# Designing a minibinder for a Streptomyces Knr4/Smi1-like protein

The target is a Knr4/Smi1-like domain-containing protein from Streptomyces.

Target sequence: MTAITYHAQACARAGLPARMCPERLEILAERQRHLGVRLPEAVVEWYAVDGAVEFQASRTDDHVMGLDELGLPYCDDDYVAAGVLLISNENQDCYTLVVPLDAGPNPPVQLMDPFDLELREAVARREPFADSFSDYVQACVRDAAGR

Starting binder: MSPEVQALRDLTTVFFEKHDRGEIRISKENVVEVSREVTEEFARENGLSPELEEWIFARLVPIVLVQGEKAEARGDKRFYQ

In silico complex, binder last:
Amino acid sequence: MTAITYHAQACARAGLPARMCPERLEILAERQRHLGVRLPEAVVEWYAVDGAVEFQASRTDDHVMGLDELGLPYCDDDYVAAGVLLISNENQDCYTLVVPLDAGPNPPVQLMDPFDLELREAVARREPFADSFSDYVQACVRDAAGR
Amino acid sequence: MSPEVQALRDLTTVFFEKHDRGEIRISKENVVEVSREVTEEFARENGLSPELEEWIFARLVPIVLVQGEKAEARGDKRFYQ
């Protein structure tokens, strides 16, 4: 079992195990191989904690990308090919949340407009949403709606 | 979150609440017209600049169309009236 680095506080608040599940880590390793990219360490960690992303998804009407969806095309858009990883789609389709694939192990979360004409243009116009992925998931697990 | 995205979220909430209450009627032919009418009223009531009004209007139209497609995919025949 592998110790966690980024999400100890979020795991404690949510009552989640503070460790990565080997089976989920294997799925994430295969996903990275399939995609031809390395996913940010903080994202891999969150998805590897058993029940973590599922808990996050249960607290919102938004579509949080599941382990089975992470990095794969969504609604015919290939976010990874455009340099970002889709994390969440707002429930009225007003925005998506992504992380840049080239911004280190604990990247910022950024907001994208899903209705730009071209995905690359939408990527270029990303807005700040959270300073880091770990800040973002911590806000998601609080009882308050702190986005 | 930018004022543009916040205004869009508020507008879409207002639009779909009006639709759910039967206060507006949407057809595949009138989406643009109804979206404009609702956006103009929303912008007036909230004192939005013309630039912001146009920004949110331009996004409301495809949002309504996508939500309509999702409704049809799940068998909801009441979305288009």
């Amino acid at each position: 079992m592998t110790a966690i680095t980024y999400h100890a506080q979020a795991c404690a608040r949510a009552g989640l195990p503070a460790r990565m599940c080997p089976e989920r880590l294997e799925i994430l390793a295969e996903r990275q191989r399939h995609l031809g990219v390395r996913l940010p360490e903080a994202v891999v960690e969150w998805y590897a904690v058993d029940g973590a992303v599922e808990f996050q998804a249960s607290r919102t009407d938004d579509h949080v990308m599941g382990l089975d969806e992470l990095g794969l095309p969504y609604c015919d858009d290939d976010y990874v090919a455009a340099g970002v990883l889709l994390i969440s789609n707002e429930n009225q389709d007003c925005y998506t949340l992504v992380v840049p694939l080239d911004a280190g192990p604990n990247p910022p979360v950024q907001l994208m407009d899903p209705f730009d004409l071209e995905l690359r243009e939408a990527v270029a116009r990303r807005e700040p949403f959270a300073d880091s992925f770990s800040d973002y998931v911590q806000a998601c697990v609080r009882d308050a709606a702190g986005r | 979150m930018s004022p543009e995205v916040q205004a869009l979220r508020d507008l879409t909430t207002v639009f779909f609440e009006k639709h759910d209450r039967g206060e507006i009627r949407i057809s595949k032919e009138n989406v643009v017209e109804v979206s404009r009418e609702v956006t103009e009223e929303f912008a007036r009531e909230n004192g939005l600049s013309p630039e912001l009004e146009e920004w949110i209007f331009a996004r409301l139209v495809p949002i309504v169309l996508v939500q309509g497609e999702k409704a049809e995919a799940r068998g909801d025949k009441r979305f288009y009236q």

Nothing here is measured in an experiment; every structure and every effect on binding is a computational prediction.

## The N-terminal loop and helix 3

Problem: S2, in the binder's N-terminal loop, hydrogen-bonds to target E127. Suppose we can afford only variants predicted to improve binding. Does S2K qualify?

Solution: It doesn't; predicted binding falls sharply, and the starting binder remains the working design. The variant has no reliable docked position. Lysine beside glutamate looks attractive, but a long, flexible side chain may be unable to replace serine's short-range hydrogen bond.

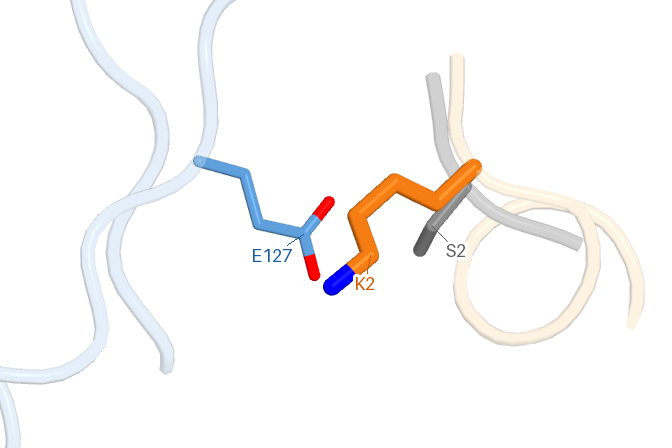
S2K beside target E127, overlaid on the earlier pose, with the old side chain gray, the new one orange and target residues blue. Only one of the repeated predictions is pictured each time, with dashes for its possible hydrogen bonds; the description keeps to bonds found in a majority of the models.

Problem: I63, in binder helix 3, rests against target D93, C94 and F115. Does I63M improve predicted binding?

Solution: No, it makes it far worse. The complex can no longer be modelled with confidence. Methionine is also hydrophobic, so the site probably depends on isoleucine's compact, branched shape.

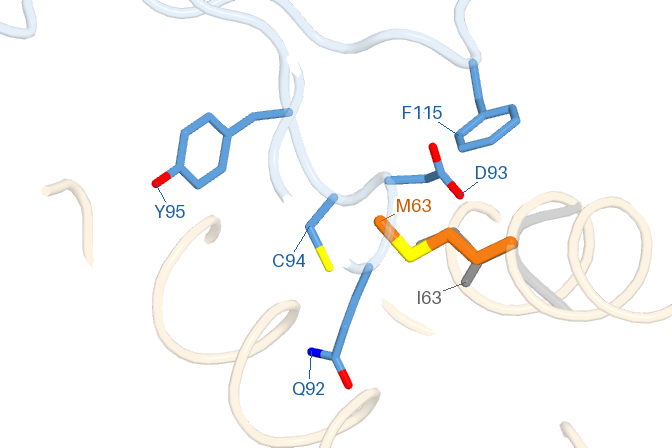
I63M overlaid on the earlier pose, near target D93, C94 and F115.

Problem: Return to binder S2 and its hydrogen bond with target E127. Is S2R predicted to harm or help the complex?

Solution: It is predicted to be very harmful, and no convincing pose emerges. Both long, positive side chains fare badly here, which suggests that a small polar residue matters more than an opposite charge.

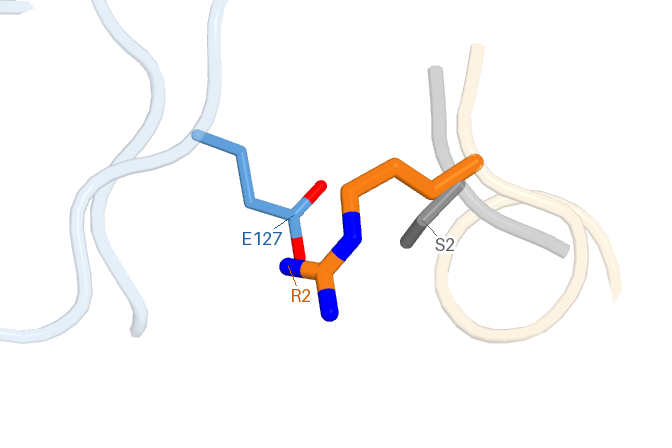
S2R overlaid on the earlier pose, beside target E127.

Problem: K70, in binder helix 3, forms a salt bridge with target D93. How does K70N alter the way the binder recognises the target?

Solution: Predicted recognition worsens greatly, and the binder's placement becomes uncertain. Asparagine is shorter and uncharged, so it probably loses both the reach and the attraction that pair lysine with D93.

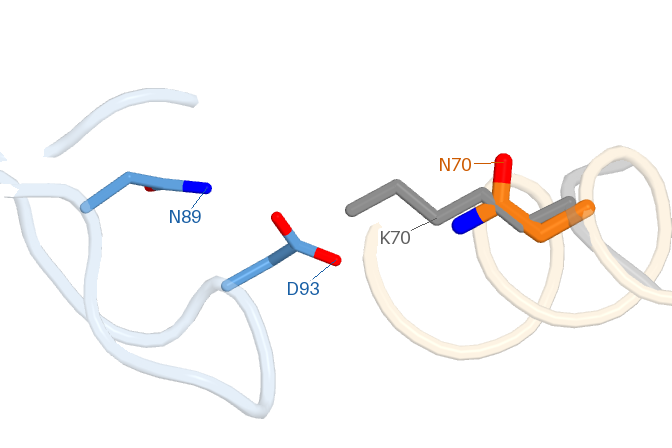
K70N overlaid on the earlier pose, near target N89 and D93.

Problem: P62, within binder helix 3, lies against target F115. If only predicted gains are worth making, does P62A qualify?

Solution: It qualifies; predicted binding goes up, and P62A enters the working design. Alanine keeps the F115 contact, although binder R59 loses its salt bridge to target D116. The contacts don't explain the gain. Alanine may steady the helix by restoring a backbone hydrogen bond that proline cannot donate.

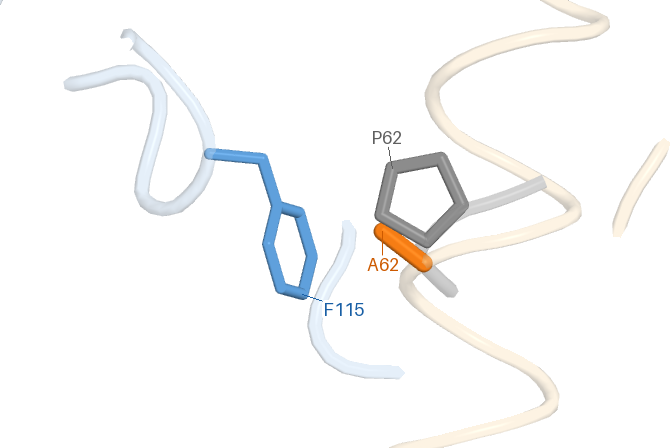
P62A next to target F115.

## Helix 1 along the target surface

Problem: In the working design, V5 of binder helix 1 touches target L111. Does V5W improve predicted binding?

Solution: No, it makes it worse. Tryptophan contacts target Y95, L111 and D113 and hydrogen-bonds to E127, but its neighbours pay. Binder S2 loses its backbone hydrogen bond to E127, and binder R9 trades its packing against C94 and Y95 for a hydrogen bond to Y95. The large ring seems to disrupt more than it adds.

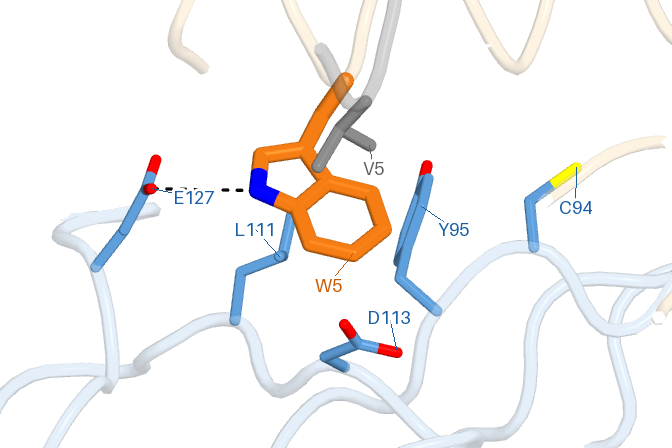
V5W among target C94, Y95, L111, D113 and E127.

Problem: T13, in binder helix 1, hydrogen-bonds to target Q92. Is T13S harmful or helpful to the modelled complex?

Solution: Neither; it is roughly neutral, and the working design keeps threonine. Serine only grazes Q92, so this hydrogen bond probably contributes little.

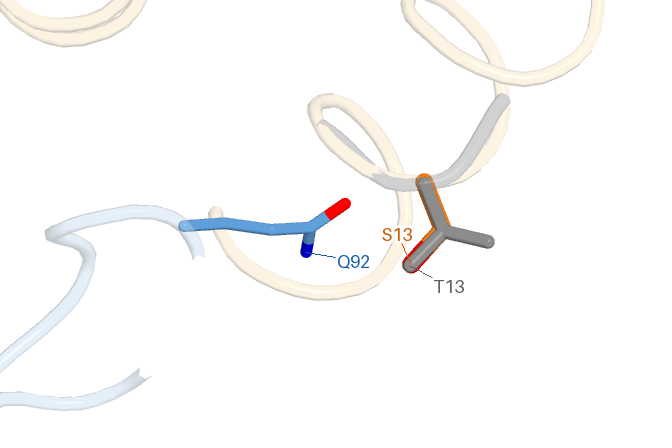
T13S beside target Q92.

Problem: L8, in binder helix 1, sits against target C94. How does L8G alter recognition of the target?

Solution: Predicted recognition becomes much worse, with no trustworthy arrangement of the two chains. Glycine removes the side chain that covers C94 and also tends to loosen helices; either effect could contribute.

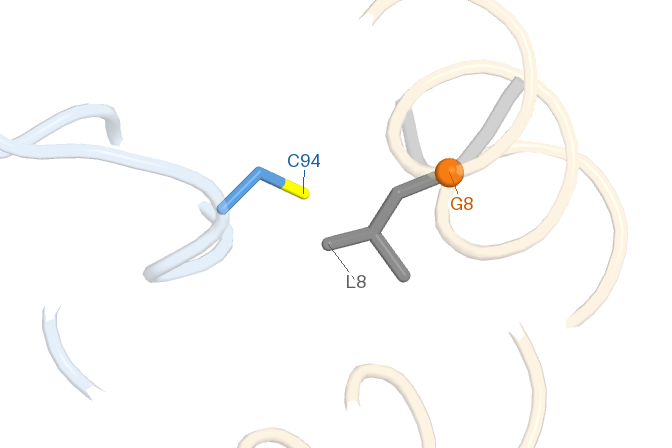
L8G overlaid on the earlier pose, near target C94.

## Helix 3 between C94 and F115

Problem: Binder I63 spans target D93, C94 and F115. With a budget only for predicted improvements, does I63V qualify?

Solution: It doesn't; predicted binding drops steeply. Valine still meets D93 and F115 but no longer reaches C94. It keeps isoleucine's branching and is just one carbon smaller, so filling this space completely appears to matter.

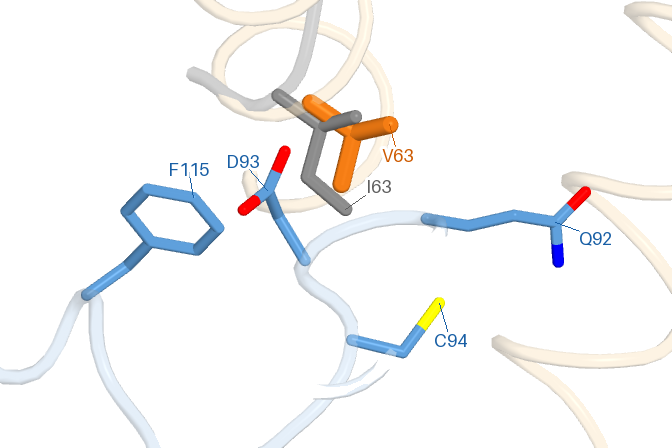
I63V with target Q92, D93, C94 and F115.

Problem: Take the same isoleucine, against target D93, C94 and F115. Does I63S improve predicted binding?

Solution: No, it makes it far worse. Serine touches C94 and hydrogen-bonds to the target's Q92 backbone, but leaves D93 and F115, and the pose shifts. Binder R9 gains a salt bridge to target D62 and a hydrogen bond to Y95, while binder F16 settles against Q92. Meanwhile the binder's M1 leaves Y95, its R9 leaves C94, and its S2 loses the backbone bond to E127. Taken with methionine and valine, serine suggests that this site needs isoleucine's particular size and shape.

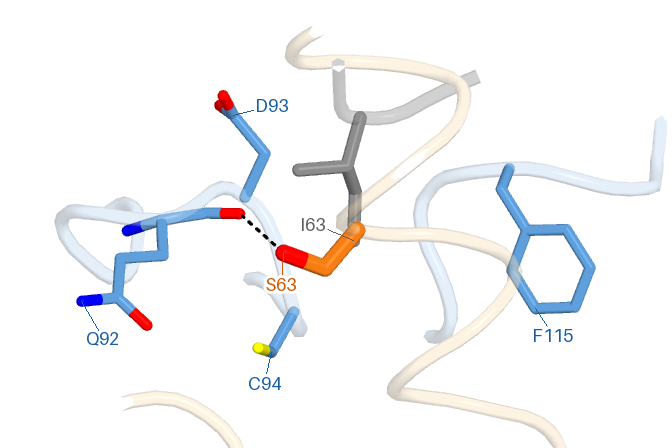
I63S with target Q92, D93, C94 and F115.

## Around the target's Q92 and C94

Problem: F16, in binder helix 1, only brushes target Q92. Is F16Y expected to be harmful or helpful?

Solution: Harmful, by prediction. Tyrosine makes no lasting contact with the target. The old contact is so slight that its loss explains little; perhaps the added hydroxyl makes the ring harder to accommodate.

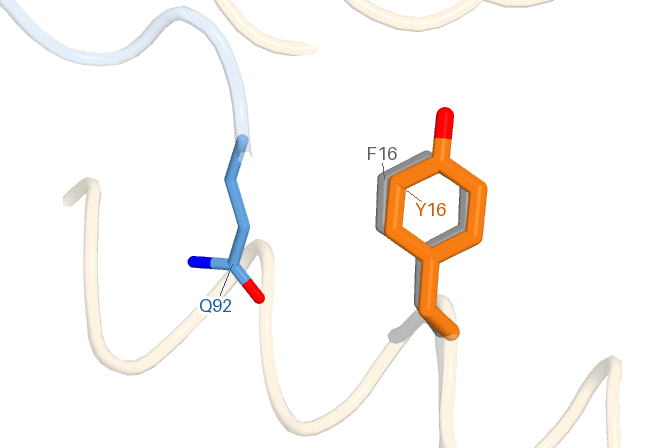
F16Y near target Q92.

Problem: Binder L8 covers target C94. How does L8V change the way the target is recognised?

Solution: Predicted recognition worsens greatly. Valine still touches C94, so the contacts alone don't explain the loss. Being shorter and less favourable in a helix, it may support this patch less well than leucine.

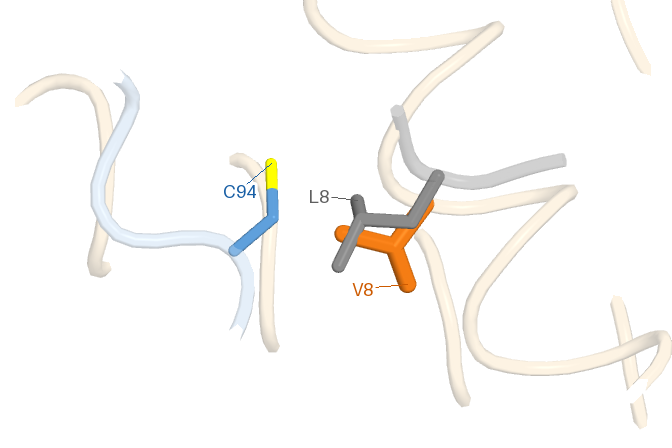
L8V beside target C94.

Problem: T12, in binder helix 1, nestles against target Q92 and C94. If we keep only predicted gains, does T12Y qualify?

Solution: It doesn't; predicted binding goes far down, and no dependable pose is found. Threonine sits close to this target loop, and there is probably no room for an aromatic ring.

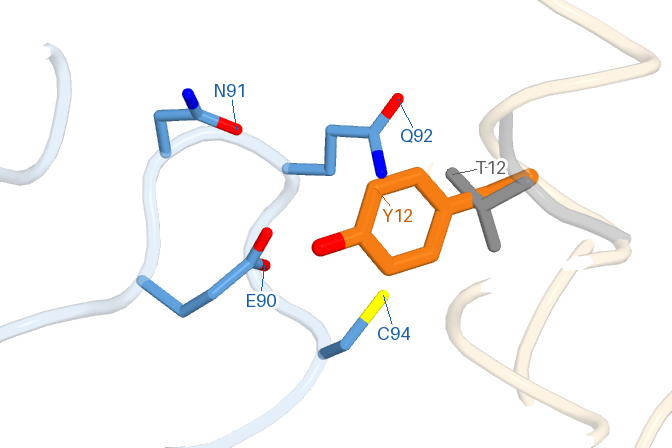
T12Y overlaid on the earlier pose, near target E90, N91, Q92 and C94.

Problem: Q67, in binder helix 3, hydrogen-bonds to target D93 and to the backbone of N91. Does Q67M improve predicted binding?

Solution: No, it makes it much worse. Methionine leans on Q92 instead, and binder R9 picks up a salt bridge with target E90. Neither appears to make up for the hydrogen bonds of glutamine's amide, which methionine cannot reproduce despite its similar length.

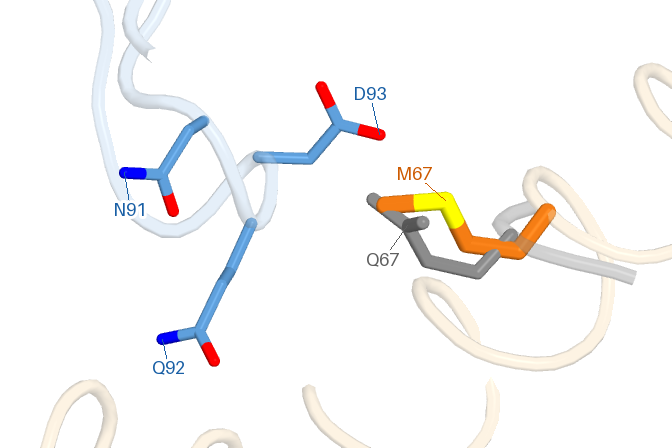
Q67M with target N91, Q92 and D93.

Problem: Consider binder L8 again, resting on target C94. Is L8M predicted to harm or help the complex?

Solution: It is predicted to be very harmful, leaving the binding mode unresolved. Methionine is hydrophobic, suits helices and is close to leucine in size. Alongside glycine and valine, it suggests that the fit depends on leucine's shape.

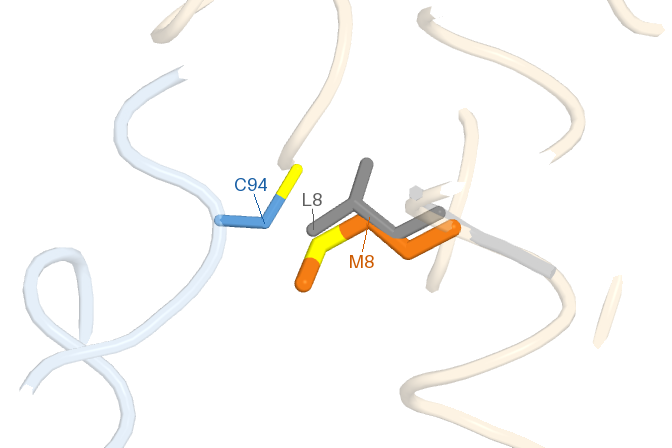
L8M near target C94.

## The flanks of helix 1

Problem: Binder F16 makes only glancing contact with target Q92. How does F16L alter recognition of the target?

Solution: Predicted recognition improves, and F16L joins P62A in the working design. Leucine makes firmer contact with Q92. Since the larger tyrosine fares worse, a smaller aliphatic side chain probably fits this edge more easily than a ring.

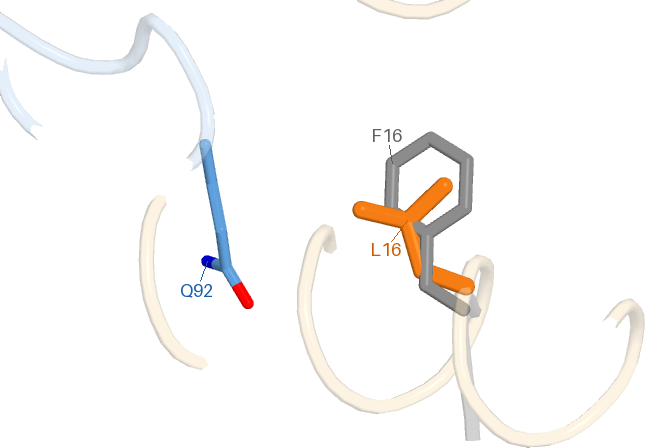
F16L beside target Q92.

Problem: E4, in binder helix 1, has no persistent contact with the target. On a budget reserved for predicted improvements, does E4R qualify?

Solution: It qualifies; predicted binding goes up, and E4R is carried forward. Arginine makes no persistent contact either, so direct interactions don't explain the gain. Replacing a negative charge with a positive one may improve long-range attraction to this acidic face of the target.

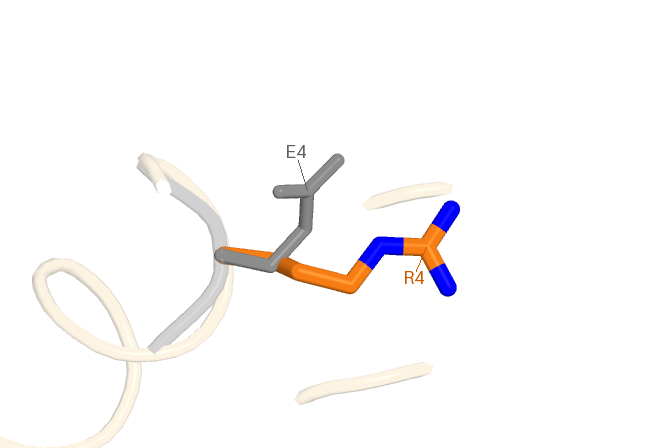
E4R, with no target residue close enough to be drawn.

## The complex and what the target favors

The best design overall is E4R/F16L/P62A. Its interface is modelled with confidence, and it is predicted to bind far better than the starting binder.

Final binder: MSPRVQALRDLTTVFLEKHDRGEIRISKENVVEVSREVTEEFARENGLSPELEEWIFARLVAIVLVQGEKAEARGDKRFYQ

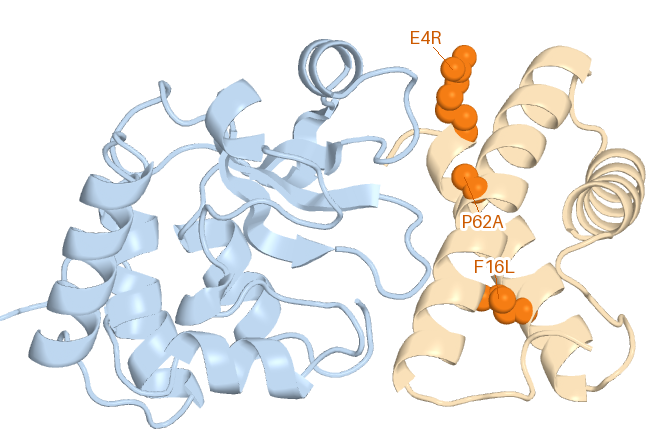
The final complex, with the target pale blue, the binder pale orange and the side chains that differ from the start as orange spheres.

The predictions favor a close fit around the target loop from N91 to C94, with binder helices 1 and 3 both bearing on it. At C94, they favor leucine at binder position 8, a compact residue such as threonine at 12, and isoleucine at 63, which also reaches F115. Even conservative substitutions at 8 and 63 bring large predicted losses.

The polar side of that loop favors matched partners: an amide at binder position 67 for the N91 backbone and D93, and a long, positive side chain at 70 for D93. At the binder's N-terminus, a small serine at 2 suits target E127, and a modest hydrophobic residue at 5 suits Y95 and L111. Binder M1, R9, R59 and V66 also contact the target, but no variant tests them directly.

The predicted gains lie around this core: alanine rather than proline at 62 beside F115, leucine at 16 beside Q92, and arginine at 4, out of direct contact. Position 13 tolerates serine or threonine. The predictions argue against large aromatic rings at 5, 12 and 16, long positive side chains at 2, and giving up the polar links to D93 in exchange for new contacts elsewhere.